# Minibinder replacements against Mediator subunit 11

The target is Mediator of RNA polymerase II transcription subunit 11, from Percomorphaceae: MANERLRALEEVEKEIAMTLQCAGNIVLELSKDKHNASLLDRQLVQFQSSVNRVESELSSQIRYLTQVGHTVIVLPFCSSFVRC

The starting design is a 73-residue minibinder: SSKLLVELIEALTEFIEAKLDGDDEAAEEAAKKIAEIFEEQGGDDSEVEEKVEEYLEEGNPAAAVVYVLKQLV

Predicted complex (target, then binder):
């Protein structure tokens, strides 16, 4: 359980780094006079997938803490807690 | 901290959505937010701040965003 939590946290950090790299590539493409539409579409899909995975994993960590008996801030959607 | 990095992802999402919508005001605002998040994480770096301001004055918030992200990598 504790070792699985540590690995999950490490994977979230790696996913965040990949998400930032993908976002940078998208912004670079958007700054061009002519966009490669096929490349941009693939990058946007990849970026959205990475963001969804980060949000899902962070929501899972928060839900675990609430089930272990902590006083609970119930988050109706993931975007609220990422702003902390 | 991972909290600031997640905030950065959210601001980048806002920037990308604004650019796709052609909303130049929203894109500029998101670029400023990205720069502010970077400065909170990295402390004071006047060279980065000056370059970001230059890009924003040129009306090129995408260049400002790319520049900030390159400083993180």
């Amino acid at each position: 359980m504790a070792n699985e939590r540590l690995r999950a946290l490490e994977e979230v950090e790696k996913e965040i780094a990949m998400t930032l790299q993908c976002a940078g590539n998208i912004v670079l493409e958007l700054s061009k006079d002519k966009h490669n539409a096929s490349l941009l579409d693939r990058q946007l899909v990849q970026f959205q997938s990475s963001v969804n995975r980060v949000e899902s994993e962070l929501s899972s960590q928060i839900r675990y803490l609430t089930q272990v008996g902590h006083t609970v801030i119930v988050l109706p959607f993931c975007s609220s807690f990422v702003r902390c | 901290s991972s909290k600031l990095l997640v905030e950065l992802i959210e601001a980048l999402t806002e920037f990308i959505e604004a650019k796709l919508d052609g909303d130049d005001e929203a894109a500029e605002e998101a670029a400023k937010k990205i720069a502010e998040i970077f400065e909170e994480q990295g402390g004071d770096d006047s060279e980065v701040e000056e370059k970001v301001e230059e890009y924003l004055e040129e009306g090129n918030p995408a260049a400002a965003v790319v520049y900030v992200l390159k400083q993180l990598v």

The site is a largely hydrophobic helical surface. At the start, binder helix 1 lies against target I16, T19, L20, A23, I26, V27, L44, F47 and L58, while binder helix 4 meets target V27, L28 and S31. All structures and binding changes here are computed predictions, not experimental observations. Each variant is made from, and compared with, the best design so far, called the reference.

Variant 1. E10S replaces a helix 1 glutamate that has no steady target contact. The variant is predicted to associate with the target about as readily as the reference, and is not kept. The serine only grazes target F77, apparently too lightly to matter.

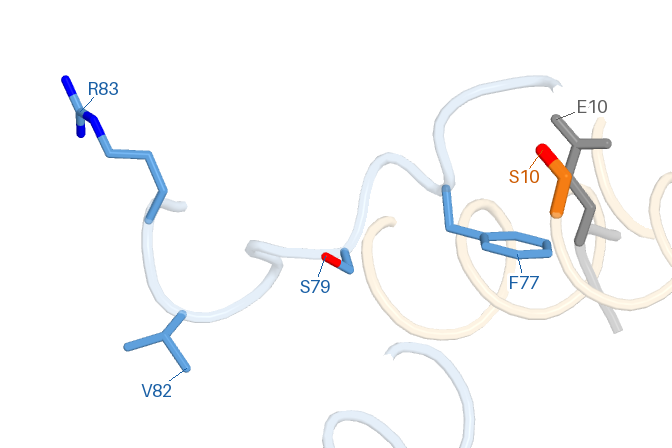
E10S near target F77, S79, V82 and R83, with the old side chain gray, the new one orange and target residues blue. Each close-up shows one of several predicted models, with close polar atoms joined by dashes; a bond that most other predictions lack is treated as absent in the text.

Variant 2. K3E reverses the charge of a helix 1 residue with no lasting hold on the target. The replacement leaves the modelled stability of the complex about unchanged, and K3 stays. The glutamate also finds no partner, which suggests that charge here matters little.

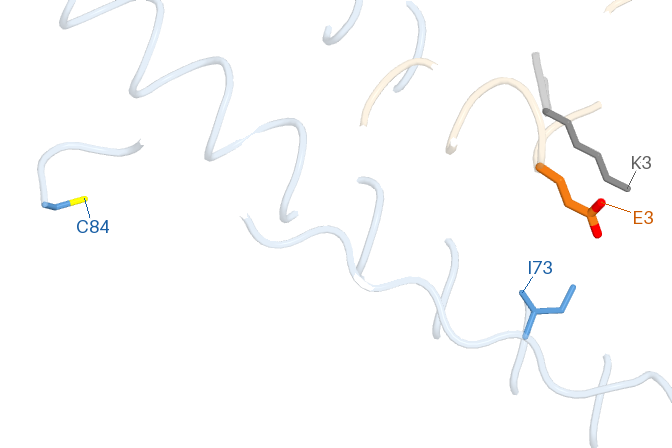
K3E with target I73 and C84.

Variant 3. L5V and E17Q come together in helix 1, where L5 rests on target I16 and E17 makes no steady contact. With both in place, the target is predicted to be engaged better, and this becomes the reference. V5 still meets target I16, and Q17 brushes target S80 and F81. Binder T13 and I16 gain packing on target F81, and binder L69 on target A23, while binder I9 loses target I16. Removing a charge may help helix 1 settle against the target loop, but neither replacement is tested alone.

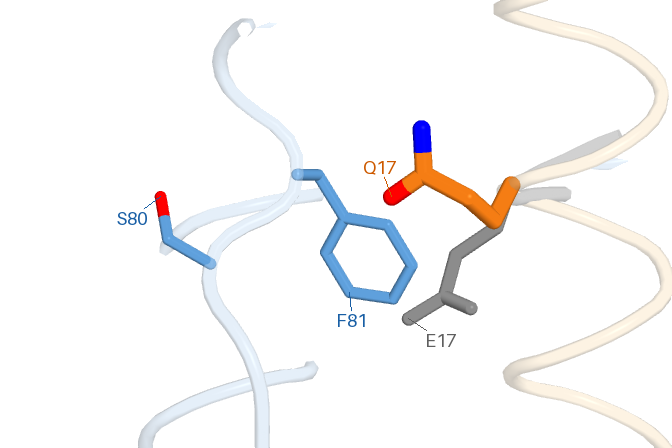
E17Q beside target S80 and F81.

Variant 4. V65A trims a helix 4 valine that lightly touches target V27. The binder bearing it is predicted to engage the target less tightly than the reference does, so V65 stays. No reliable bound structure emerges. So light a contact hardly explains the loss, though the valine may also support the binder's own fold.

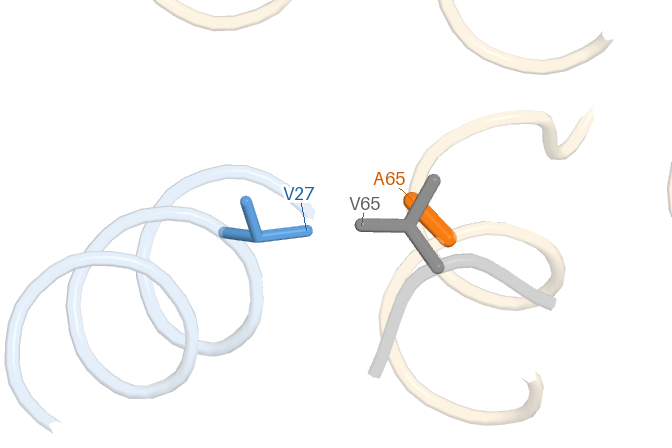
V65A beside target V27.

Variant 5. L69T replaces a helix 4 leucine lying against target L20 and A23. The variant is predicted to associate far less readily and is dropped. Its placement on the target is uncertain. Threonine is shorter, more polar and less suited to a helix, so it probably covers this nonpolar patch poorly.

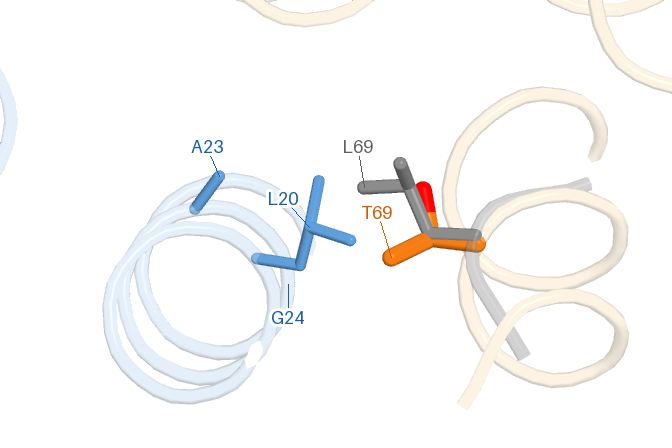
L69T with target L20, A23 and G24.

Variant 6. F15R and A62G change a helix 1 phenylalanine that sits on target V27 and a helix 4 alanine that skims target V27 and S31. The pair is predicted to destabilize the complex greatly, and neither is kept. The bound arrangement is unresolved. Arginine brings charge to a hydrophobic contact and glycine can loosen a helix, so either or both could be responsible.

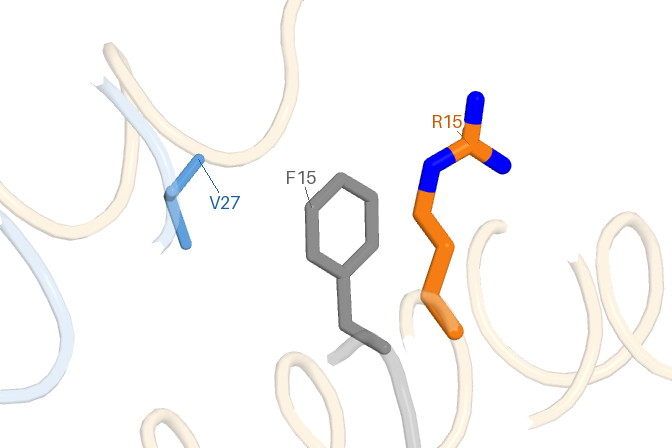
F15R near target V27, with the variant laid onto the earlier design's pose.

Variant 7. I9Q puts an amide in place of a helix 1 isoleucine that contacts target T19 and V51. With it in place, predicted engagement is far worse, and the reference stands. No dependable pose is found. A likely cost is burying a polar group in mostly nonpolar surroundings.

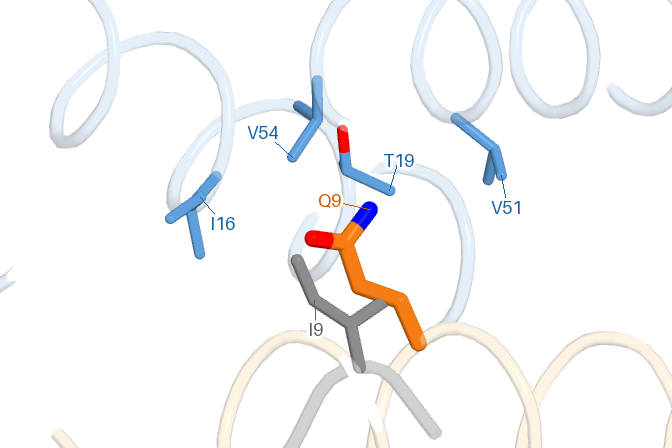
I9Q among target I16, T19, V51 and V54.

Variant 8. I9T replaces the same isoleucine, against target T19 and V51, with a smaller branched residue. This binder is expected to engage the target far less tightly and is set aside. Its contacts cannot be assigned with confidence. Threonine branches as isoleucine does, so the position appears to depend on nonpolar bulk more than on branching.

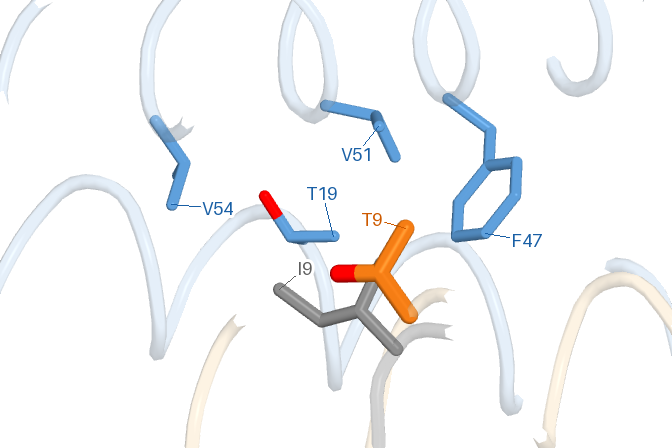
I9T among target T19, F47, V51 and V54, with the variant laid onto the earlier design's pose.

Variant 9. V73Q changes the binder's last residue, a loop valine that leans on target L20 and Q21. The variant is predicted to associate far more readily and becomes the reference. Q73 has no steady target contact, and binder L69 loses its packing on target A23, but binder Q17 gains a hydrogen bond to the backbone of target V82. A polar terminus may let the binder seat differently, although the contacts do not establish why the gain is so large.

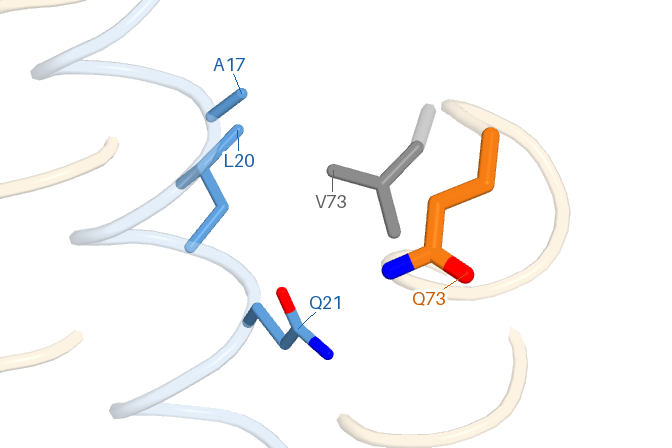
V73Q with target A17, L20 and Q21.

Variant 10. I9F introduces an aromatic ring where the isoleucine meets target T19 and V51. The replacement is predicted to stabilize the complex and is carried into the reference. F9 keeps both contacts and adds target I16, L20 and V54. Binder S2 and V5 now reach target L58, and binder Q17 lies against target V82, while binder I16 loses target A23 and binder V65 loses target V27. The ring probably fills a hydrophobic hollow between the target helices, which would also explain why glutamine and threonine fare poorly.

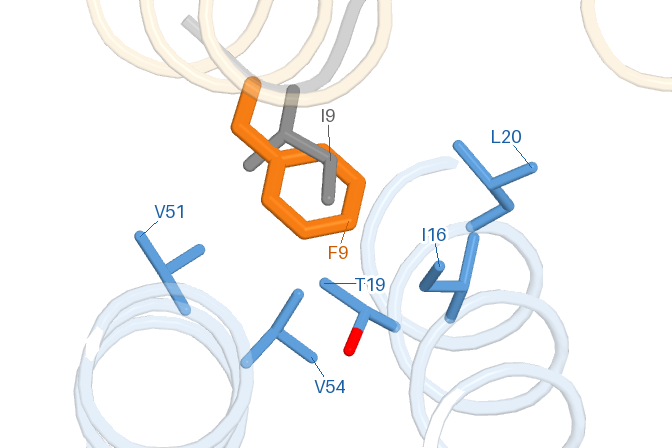
I9F among target I16, T19, L20, V51 and V54.

Variant 11. A62N enlarges the helix 4 alanine that just reaches target V27 and S31. With it in place, the target is predicted to be engaged about as well as by the reference, so A62 stays. The asparagine rests against target V27 and hydrogen bonds to target S31. That bond may only repay the cost of taking the amide out of water.

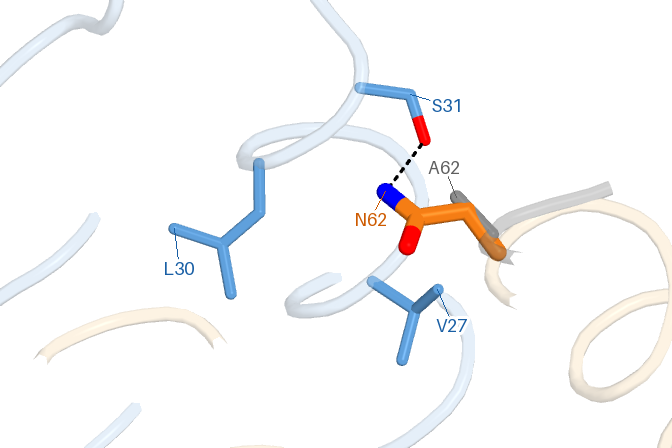
A62N with target V27, L30 and S31.

Variant 12. L69F replaces the helix 4 leucine, which in the current reference again contacts target A23. The binder bearing it is predicted to hold the target far less tightly, and L69 is retained. No trustworthy pose results. Since threonine also does badly, the space seems to suit a medium-sized aliphatic chain, with too little room for a rigid ring.

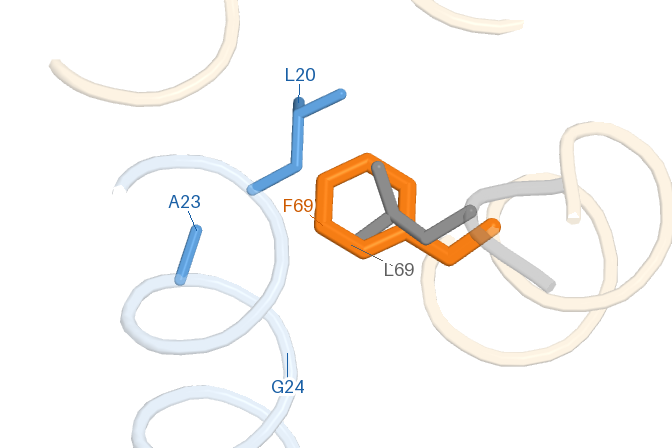
L69F with target L20, A23 and G24.

Variant 13. Q17L replaces the helix 1 glutamine that lies against target F81 and V82 and hydrogen bonds to the V82 backbone. The variant is predicted to associate far less readily and is discarded. L17 makes no steady target contact. Leucine's side chain cannot form that bond, so the amide is probably what secures this position to the target loop.

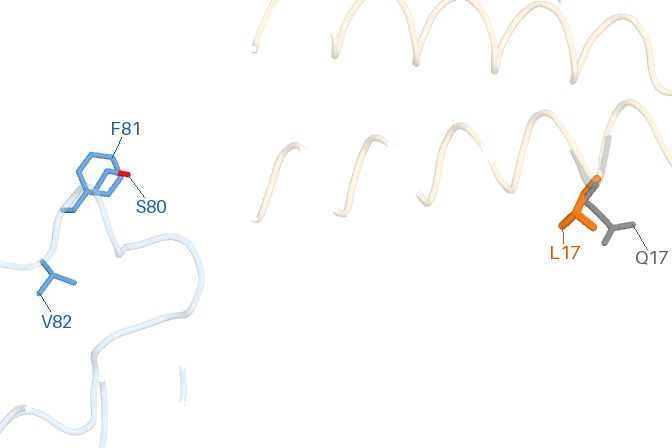
Q17L beside target S80, F81 and V82.

Variant 14. E10R reverses the charge of the helix 1 glutamate, which still has no steady partner on the target. The computed stability of the complex is about unchanged, and E10 stays. The arginine forms a salt bridge with target E55, touches target P76 and hydrogen bonds to its backbone. These contacts do not explain the flat result, though ordering and desolvating a long side chain may offset them.

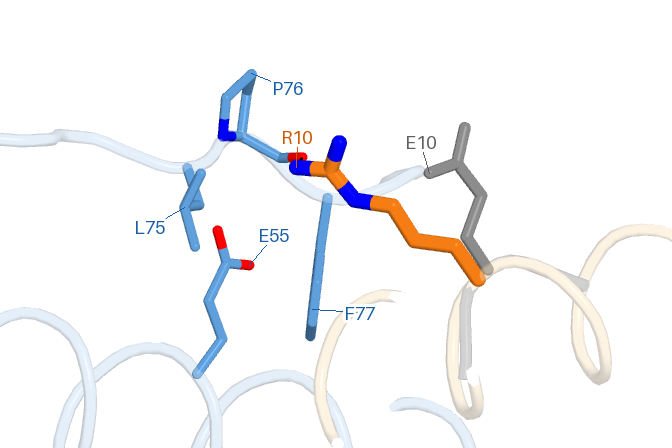
E10R with target E55, L75, P76 and F77.

Variant 15. I16Y replaces a helix 1 isoleucine nestled among target I26, F47 and F81. With tyrosine in place, modelled engagement is far worse, and the reference stands. The binder cannot be placed reliably. The pocket is probably too tight for the ring, or offers no partner for its hydroxyl.

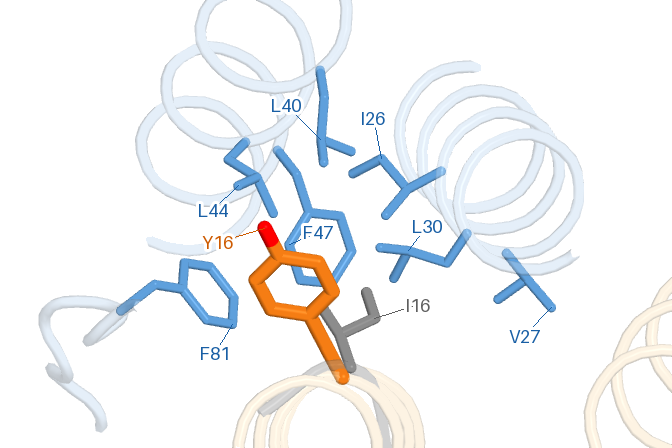
I16Y near target I26, L30, L44, F47 and F81, with the variant laid onto the earlier design's pose.

Variant 16. V5L and L72P change a helix 1 valine touching target I16 and L58 and a helix 4 leucine touching target L20. The binder bearing both is predicted to engage the target far less tightly, and neither is kept. Its bound position is unclear. Proline is the likelier cause, since it disrupts helices and the starting design accommodates L5, but the two effects are not separated.

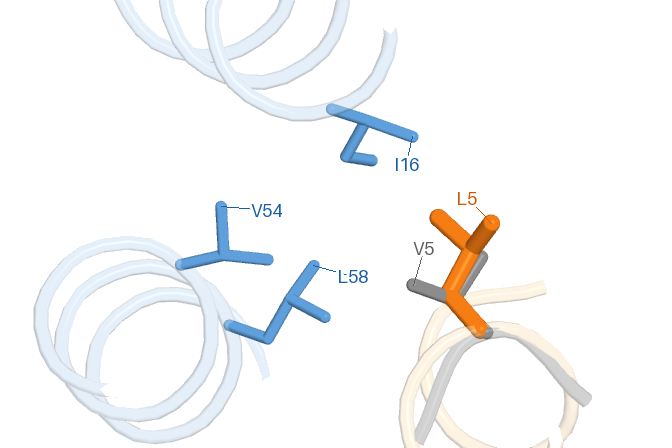
V5L near target I16, V54 and L58, with the variant laid onto the earlier design's pose.

The best design overall is variant 10, which carries L5V, I9F, E17Q and V73Q. It is predicted to bind far better than the starting design, and its interface is modelled with confidence.

Final sequence: SSKLVVELFEALTEFIQAKLDGDDEAAEEAAKKIAEIFEEQGGDDSEVEEKVEEYLEEGNPAAAVVYVLKQLQ

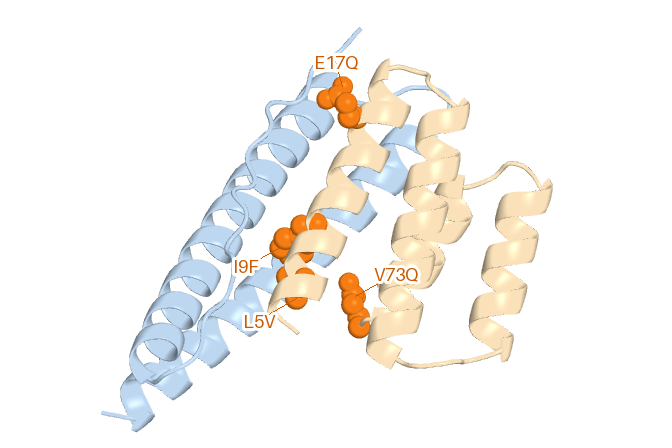
The final complex, with the target pale blue, the binder pale orange and side chains that differ from the start as orange spheres.

The predictions favor a binder that lays a hydrophobic helix along the target helices. Binder position 9 does best with a large nonpolar side chain, phenylalanine, spanning target I16, T19, L20, V51 and V54. Medium-sized aliphatic residues suit binder position 16, against target I26, F47 and F81, and position 69, against target A23. Valine is preferred to alanine at position 65. Binder V5, F15 and L72 add to this face, though each is changed only as part of a pair.

Beside the target loop, the predictions favor glutamine at binder position 17, bonded to the backbone of target V82. They also prefer glutamine to valine at the binder's C terminus. Extra polar contacts from positions 10 and 62, or a charge reversal at position 3, bring no clear predicted gain. The models argue against polar residues at 9, tyrosine at 16, leucine at 17, and threonine or phenylalanine at 69, as well as the pairs F15R with A62G and V5L with L72P.